The target is a bacterial glycine cleavage system H protein: MSEIKQELKYSKEHEWVEVIGDNKVRVGITDYAQNALGDIVFVELPEVDDEVTINDTFGSVESVKAVSDIYSPVSGTVVEVNTSLEDSPELINEDPYGNGWIVVIELNDSSELDELLSSEEYETFIKEEE

The starting design is a minibinder of 68 residues: MSVEETETLIGRESPKIEKVMEKIAAAKDPNSKQSKKDKRRLIKLLKFYYKLKYELPIAKFLDRLFNQ

Predicted starting complex, target first:
């Protein structure tokens, strides 16, 4: 059974969003997504200062089974990247909501957060995909 | 990770590396932001490729010797 954090917001592409203050959000992939991918062996990360647009890809996650693009749940500028994932991509499997975080984005338009799924909506969404 | 799984990953990464090398070689301005970004991507891909081809097999060999 996949873990879902109540305090987060979610995309339909299985990214989670944590509002961390100062017009910034932290982004990663959900426990559901990492389970579906299996053992993650490589992450293509963006760079600090990259511009991202809601629903566009900004990176990718690779397992033996598959490559999955990471879609930005918001528009903004990448201000931090989790460089630990370069040597330890398995952090996404082990701790998807903690040490498996991927980027911090400074928002262009915080109203985009209202378009994301609540934890309850996301739970319903992934159950329908089963 | 099995030998077969490692070979699968190597096969997936080799064409990515080739494409990025071709982009860098074809760049009109080797100091453009895009060319610098492609070079950084190439380094990351080569680091992963090197890990697949050399470090993981050596680590598995050592693991067999010391975990008997």
């Amino acid at each position: 059974m996949s873990e879902i954090k109540q305090e987060l917001k979610y995309s339909k592409e299985h990214e989670w969003v944590e509002v961390i203050g100062d017009n910034k959000v932290r982004v990663g992939i959900t426990d559901y997504a990492q389970n579906a991918l299996g053992d993650i062996v490589f992450v293509e990360l963006p760079e600090v200062d990259d511009e991202v647009t809601i629903n566009d890809t900004f990176g990718s996650v690779e397992s033996v089974k598959a490559v999955s693009d990471i879609y930005s749940p918001v528009s903004g500028t990448v201000v931090e990247v989790n460089t630990s994932l370069e040597d330890s991509p398995e952090l996404i499997n082990e701790d998807p909501y903690g040490n498996g975080w991927i980027v911090v984005i400074e928002l262009n338009d915080s109203s985009e957060l209202d378009e994301l799924l609540s934890s309850e909506e996301y739970e319903t969404f992934i159950k329908e995909e089963e | 990770m099995s030998v077969e799984e490692t070979e699968t990953l190597i096969g997936r990464e080799s064409p990515k590396i080739e494409k990025v090398m071709e982009k860098i070689a074809a760049a009109k301005d080797p100091n453009s932001k895009q060319s610098k970004k492609d070079k950084r991507r190439l380094i990351k891909l080569l680091k992963f490729y090197y890990k697949l081809k050399y470090e993981l097999p050596i680590a598995k060999f050592l693991d067999r010797l010391f975990n008997q």

The site on the target combines a hydrophobic patch, made of V41, F42, V64 and V67, with the acidic residues E44, E47, D50, E62, E86 and D87. The binder meets it with two helices. The first lies against the target's E62 to V67 stretch, and the second crosses V41 and F42 and extends basic side chains toward the acids. Every structure and outcome here is computed, and none has been confirmed by experiment. Each round mutates the best design so far, the incumbent.

Round 1 tries R12N/L45A/K47M. Binder R12, in the first helix, lies against target E62 and V67, forms a salt bridge with E62 and hydrogen-bonds to the backbone of S63. In the second helix, L45 rests on target F42, while K47 has no steady partner. Is this variant predicted to bind more tightly than the starting design?

Result: No; predicted binding is far weaker. The variant cannot be placed reliably on the target. Shortening both R12 and L45 plausibly removes important contacts, but the blame cannot be divided among the three mutations.

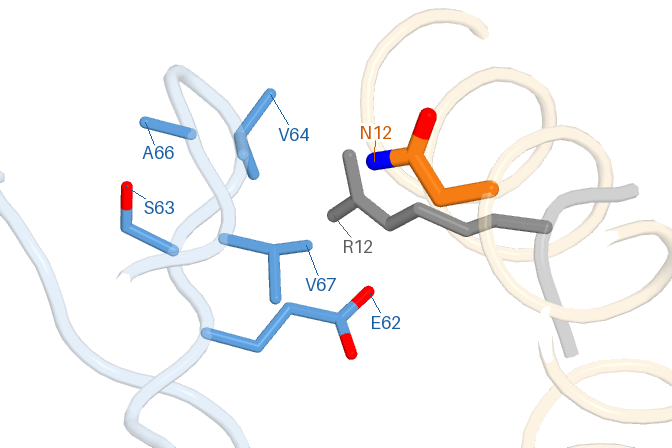
R12N is shown with the old side chain in gray, the new one in orange, and target E62, S63, V64, A66 and V67 in blue. In every panel, a dashed line is a polar contact in that particular model; only those that persist from model to model count as bonds in the text.

Round 2 tries R12A/L45Y/K51Q. It again replaces the arginine paired with target E62 and the leucine on target F42, along with binder K51, which makes no lasting contact from the second helix. Should we expect these mutations to enhance affinity or reduce it?

Result: They are expected to reduce it greatly, and no dependable binding arrangement emerges. Alanine cannot supply arginine's charge or side-chain hydrogen bonds, and tyrosine may fit poorly where leucine sat, though neither explanation is tested alone.

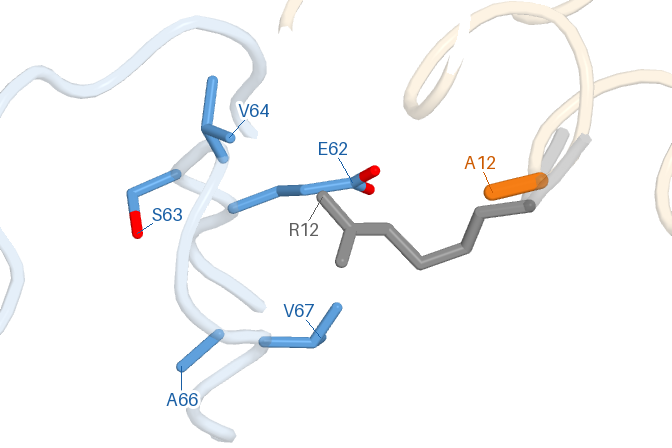
R12A is overlaid on the earlier design's pose, near target E62, S63, V64, A66 and V67.

Round 3 makes a single mutation, F48M. From the binder's second helix, the ring of F48 lies against target V41 and F42. In the prediction, does methionine strengthen or weaken the complex?

Result: It weakens the modelled complex greatly. M48 still meets target F42 but loses V41, and binder R12 no longer packs against target E62. Hydrophobicity alone seems insufficient here: a broad, rigid ring probably spans the two target residues better than a slender, flexible chain.

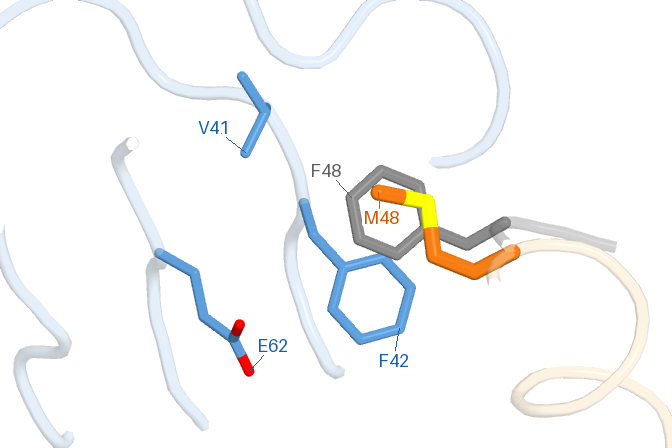
F48M is shown with target V41, F42 and E62.

Round 4 tries E5I, early in the binder's first helix. Although charged at its tip, E5 sits against the hydrophobic V64 of the target. Is the isoleucine variant predicted to bind more tightly than the incumbent?

Result: No; computed binding is weaker. I5 keeps the contact with target V64, but binder L9 loses its own. Isoleucine branches close to the backbone, which may disturb the way these neighboring helical turns share the valine.

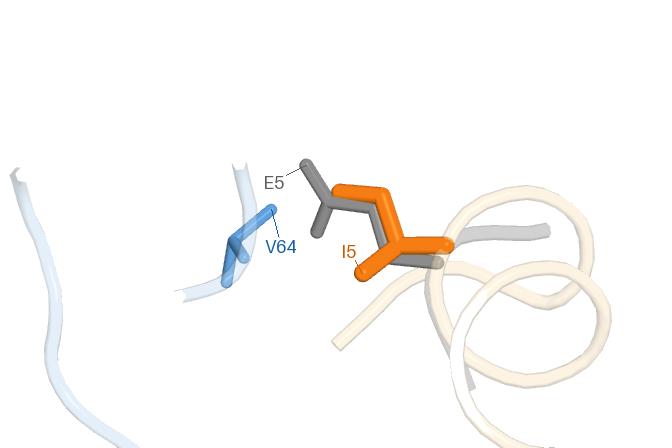
E5I is shown beside target V64.

Round 5 tries F48D, putting aspartate in place of the binder's ring over target V41 and F42. Is this expected to raise affinity or lower it?

Result: It is expected to lower it sharply, leaving the binder's position uncertain. A short, charged group probably covers the hydrophobic patch poorly and may be repelled by the acidic surroundings. Together with F48M, this points to a need for a large nonpolar surface.

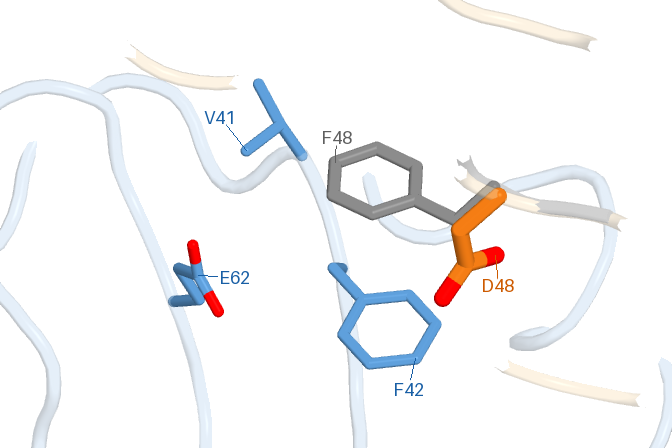
F48D is overlaid on the earlier design's pose, with target V41, F42 and E62.

Round 6 tries S2N. Binder S2 sits in the loop ahead of the first helix and has no regular contact with the target. Does asparagine strengthen or weaken the predicted complex?

Result: It strengthens the predicted complex, and the S2N variant becomes the incumbent. N2 finds no steady partner either, but binder M1 now rests on target V64, and binder L9 gains contact with target E62. The benefit may be indirect, through a small adjustment at the start of the helix.

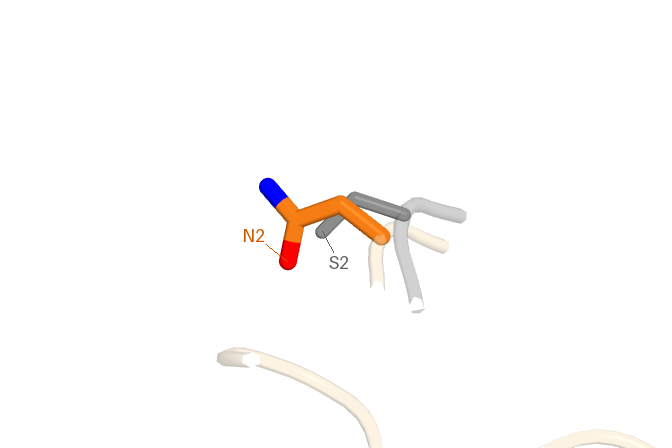
S2N is shown with no target residue close enough to draw.

Round 7 tries E5Q/E13K/R40H. Binder E5 touches target V64, while E13, also in the first helix, sits near the like charge of target E62. In the second helix, R40 forms a salt bridge with target E47. Do we predict tighter binding than the incumbent's?

Result: No; predicted binding is weaker. Q5 stays on target V64, K13 meets target F42 and pairs with E62, and H40 holds target E47 by a hydrogen bond in place of the salt bridge. Meanwhile, target E62 loses its contact with binder L9 and its salt bridge with binder K16. The new charge pair may simply displace an existing one, although no single mutation can be held responsible.

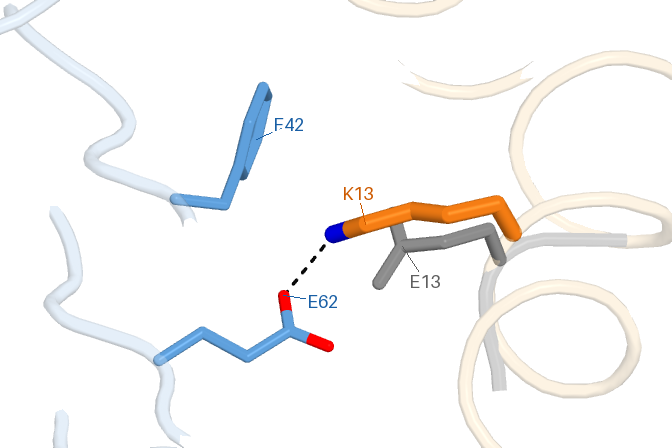
E13K is shown with target F42 and E62.

Round 8 tries L9S. In the incumbent's first helix, L9 nestles among target V41, E62 and V64. Is serine expected to be affinity-enhancing or affinity-reducing?

Result: It is expected to be strongly reducing, and the prediction offers no trustworthy placement. Small, polar serine probably leaves a gap where leucine covered the two valines.

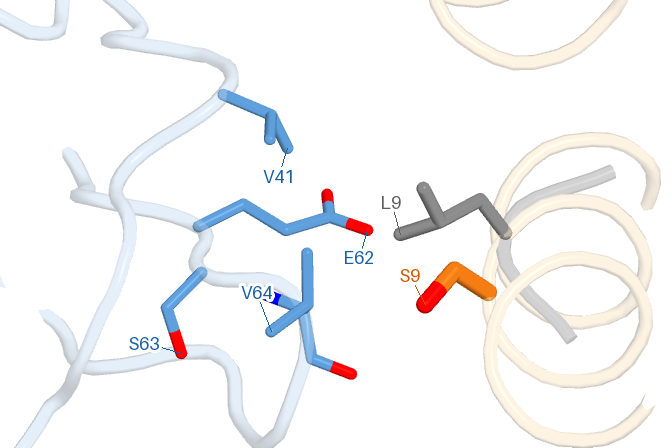
L9S is shown with target V41, E62, S63 and V64.

Round 9 tries L9K. The same binder leucine, touching two target valines and the acidic E62, gives way to a long, positively charged side chain. Does that strengthen or weaken the modelled complex?

Result: It weakens the modelled complex severely, again without a well-defined binding arrangement. Any attraction to target E62 apparently fails to repay the cost of putting charge against the valines. Both replacements suggest that position 9 needs nonpolar bulk.

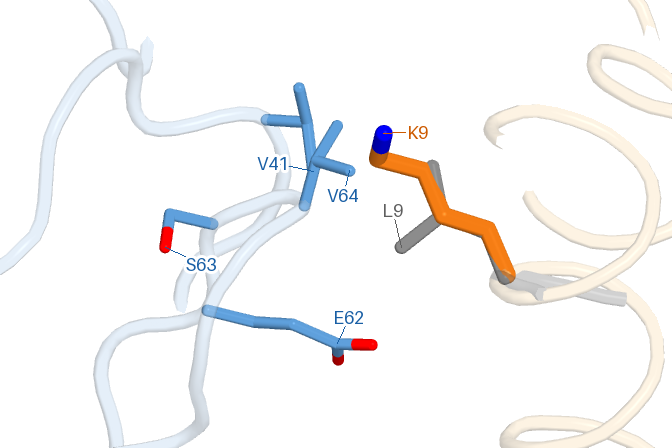
L9K is overlaid on the earlier design's pose, with target V41, E62, S63 and V64.

Round 10 tries E5D. The binder residue lying against target V64 keeps its charge and becomes one methylene group shorter. Is this variant predicted to hold the target more tightly than the incumbent?

Result: No; computed binding is far weaker, and the new contacts cannot be read with confidence. Aspartate offers less carbon surface to the valine and is less favorable in a helix, and either could matter. Taken with E5I, this suggests a preference for a longer chain that is unbranched near the backbone.

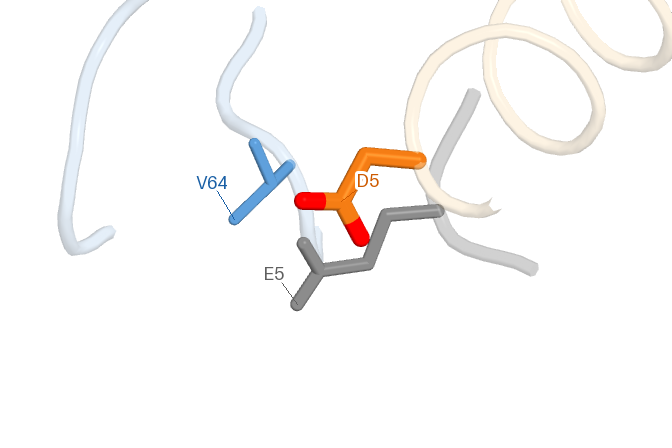
E5D is shown beside target V64.

Round 11 tries R12P/K37L/K44R. Binder R12 engages target E62 and V67 and, in this incumbent, the backbones of both S63 and V64. In the second helix, K37 touches target E47 and pairs with D50, while K44 pairs with target E86. Should we expect affinity to rise or fall?

Result: It is expected to fall steeply, with no convincing placement of the binder. Proline removes arginine's interactions and tends to disrupt a helix, while leucine cannot form a salt bridge. Both are plausible causes, but their effects cannot be separated from each other or from K44R.

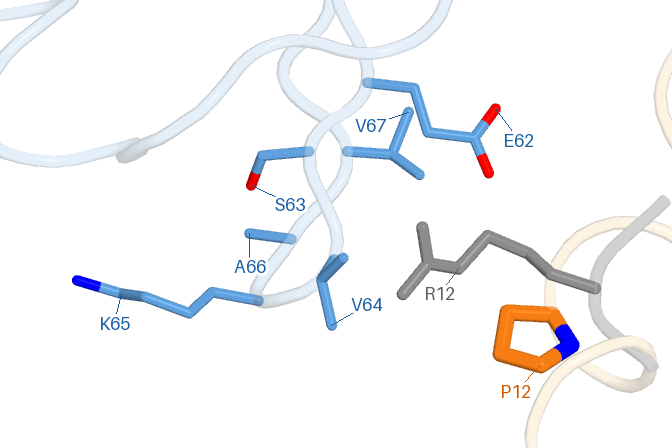
R12P is overlaid on the earlier design's pose, beside the target stretch from E62 to V67.

Round 12 tries E13Q. The binder glutamate close to the negative charge of target E62 becomes a neutral amide of similar size. Is the complex predicted to strengthen or weaken?

Result: It is predicted to strengthen, and E13Q joins S2N in the incumbent. Q13 hydrogen-bonds to target E62, so a likely repulsion gives way to a favorable contact. Lysine also removed the negative charge in round 7, but it came with two other mutations and with lost contacts that glutamine preserves.

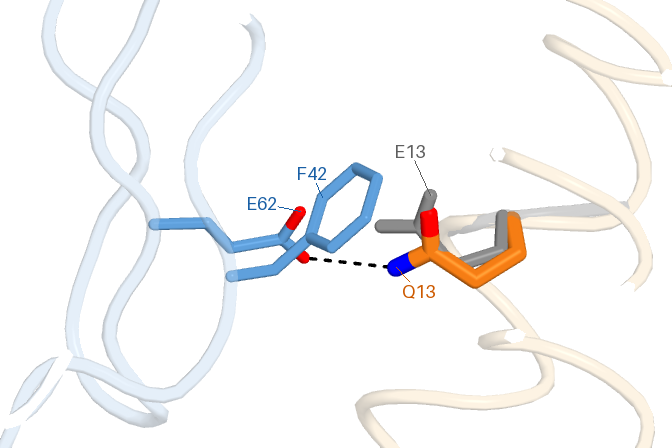
E13Q is shown with target F42 and E62.

Round 13 tries T8I. Binder T8, in the first helix, only grazes target V64. With a more hydrophobic side chain here, is predicted binding tighter than the incumbent's?

Result: No, predicted binding is essentially unchanged, and T8 stays. Isoleucine makes the same glancing contact, so the position is probably too peripheral for the extra nonpolar surface to count.

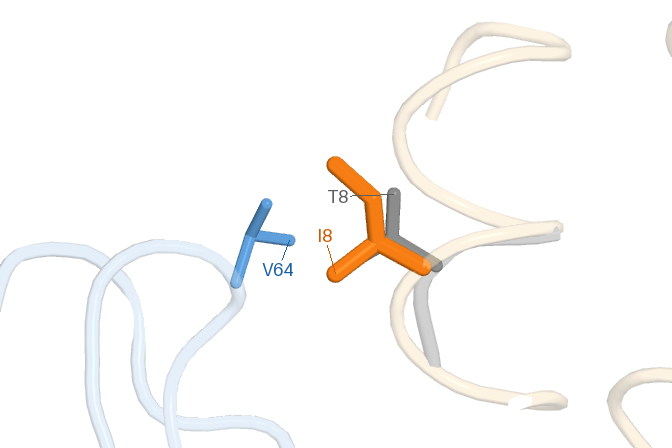
T8I is shown beside target V64.

Round 14 tries E18R, reversing a charge in the binder's first helix at a position with no steady target partner. Against this acidic site, is the mutation expected to enhance affinity or reduce it?

Result: It is expected to do neither, and the incumbent stands. R18 finds no partner either, suggesting that added positive charge does little here without an acid in reach.

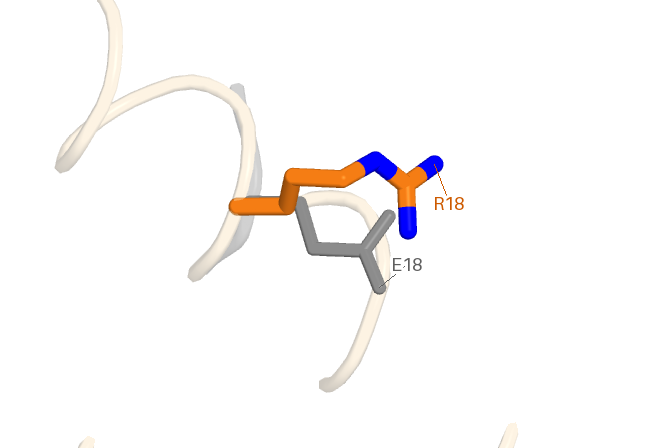
E18R is shown with no target residue near enough to include.

Round 15 tries K36N in the second helix. Binder K36 makes no consistent contact, although its neighbor K37 pairs with target D50. Does removing this charge strengthen or weaken the computed complex?

Result: It does neither in the prediction, so K36 is retained. N36 also stays clear of lasting contact, which probably explains why the exchange is tolerated.

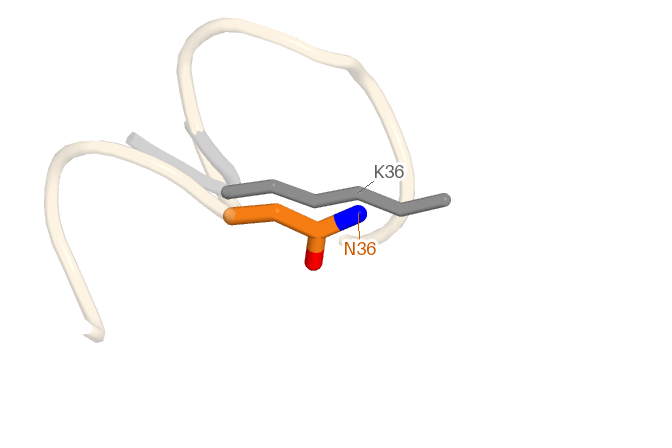
K36N is shown with no target residue within drawing range.

Round 16 tries R12F alone. Binder R12 packs against target E62 and V67, forms a salt bridge with E62 and hydrogen-bonds to the S63 and V64 backbone. Is the aromatic variant predicted to bind more tightly than the incumbent?

Result: No; predicted binding is far weaker. F12 lies against target E62, A66 and V67, and binder K16 gains a salt bridge with target E44, but arginine's salt bridge and hydrogen bonds are gone. This isolates position 12 and suggests that bulk cannot replace its polar interactions, in keeping with the combinations that put asparagine, alanine or proline there.

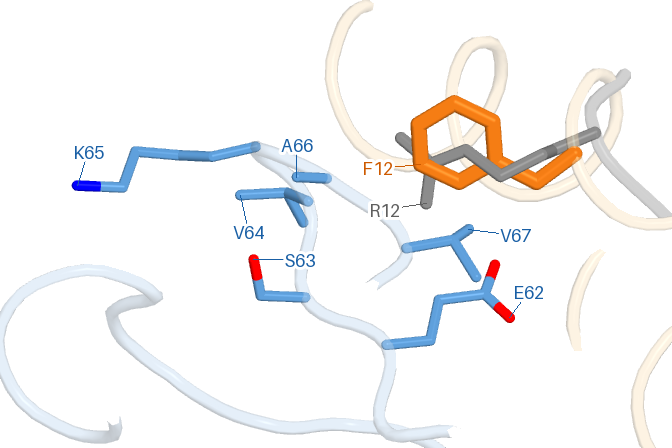
R12F is shown with target E62, S63, V64, K65, A66 and V67.

Round 17 tries T6Y/P15V/K23A. All three positions belong to the binder's first helix, and none is in steady contact with the target. Do these mutations strengthen or weaken the predicted complex?

Result: They strengthen the predicted complex, and all three enter the incumbent. The contacts do not explain why. None of the new residues steadily engages the target, and target E62 loses both its packing with binder R12 and its hydrogen bond with binder Q13. Replacing proline may allow a more regular helix, but P15V is never tested alone.

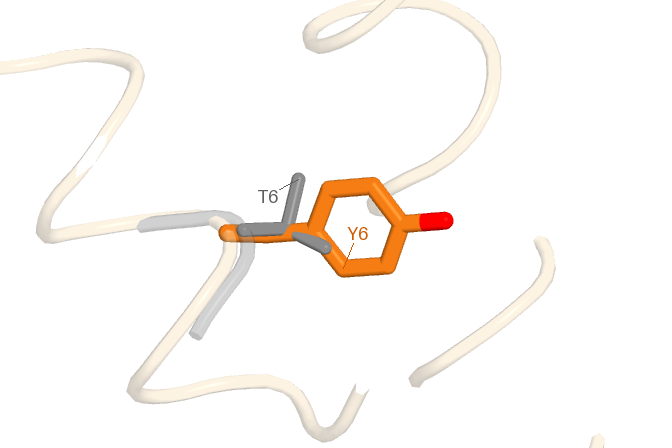
T6Y is shown with no target residue close enough to appear.

The best design overall carries S2N/T6Y/E13Q/P15V/K23A. Its interface is modelled with confidence, and it is predicted to bind far better than the starting design. Its sequence is: MNVEEYETLIGRQSVKIEKVMEAIAAAKDPNSKQSKKDKRRLIKLLKFYYKLKYELPIAKFLDRLFNQ

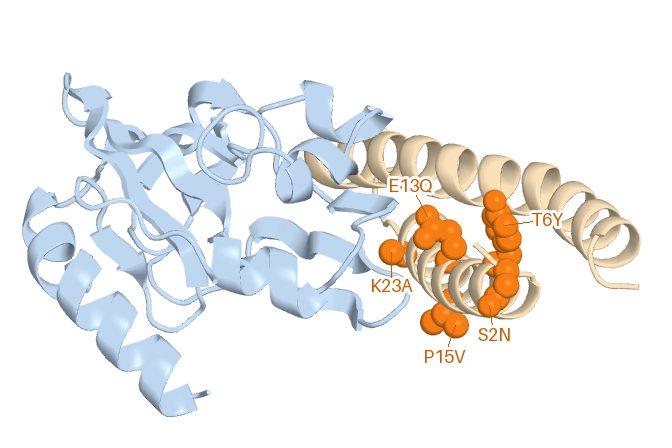
The whole final complex is shown with the target in pale blue, the binder in pale orange, and side chains that differ from the start as orange spheres.

What, then, does this target want from a binder? The predictions favor well-fitted nonpolar side chains on its hydrophobic patch: leucine at binder position 9 against target V41 and V64, and phenylalanine at position 48 across target V41 and F42. They favor arginine at position 12, where one side chain pairs with target E62, hydrogen-bonds to the S63 and V64 backbone and rests on V67. At binder position 5, glutamate suits target V64 better than isoleucine or aspartate does, and at position 13, neutral glutamine is preferred to an acid beside target E62.

Around that center, the final model places binder M1 on target V64 and binder L45 on target F42. Binder K16, K37, R40, R41, K44 and K47 form salt bridges with target E62, D50, E47, E44, E86 and D87, respectively, although none of these binder positions is tested singly. Mutations away from direct contact can also improve predicted binding, as S2N and T6Y/P15V/K23A do together with those contacts in place. The predictions argue against a small polar or charged residue at position 9, a flexible or acidic substitute for the ring at 48, a shorter side chain at 5, and giving up the polar interactions of R12 for hydrophobic bulk.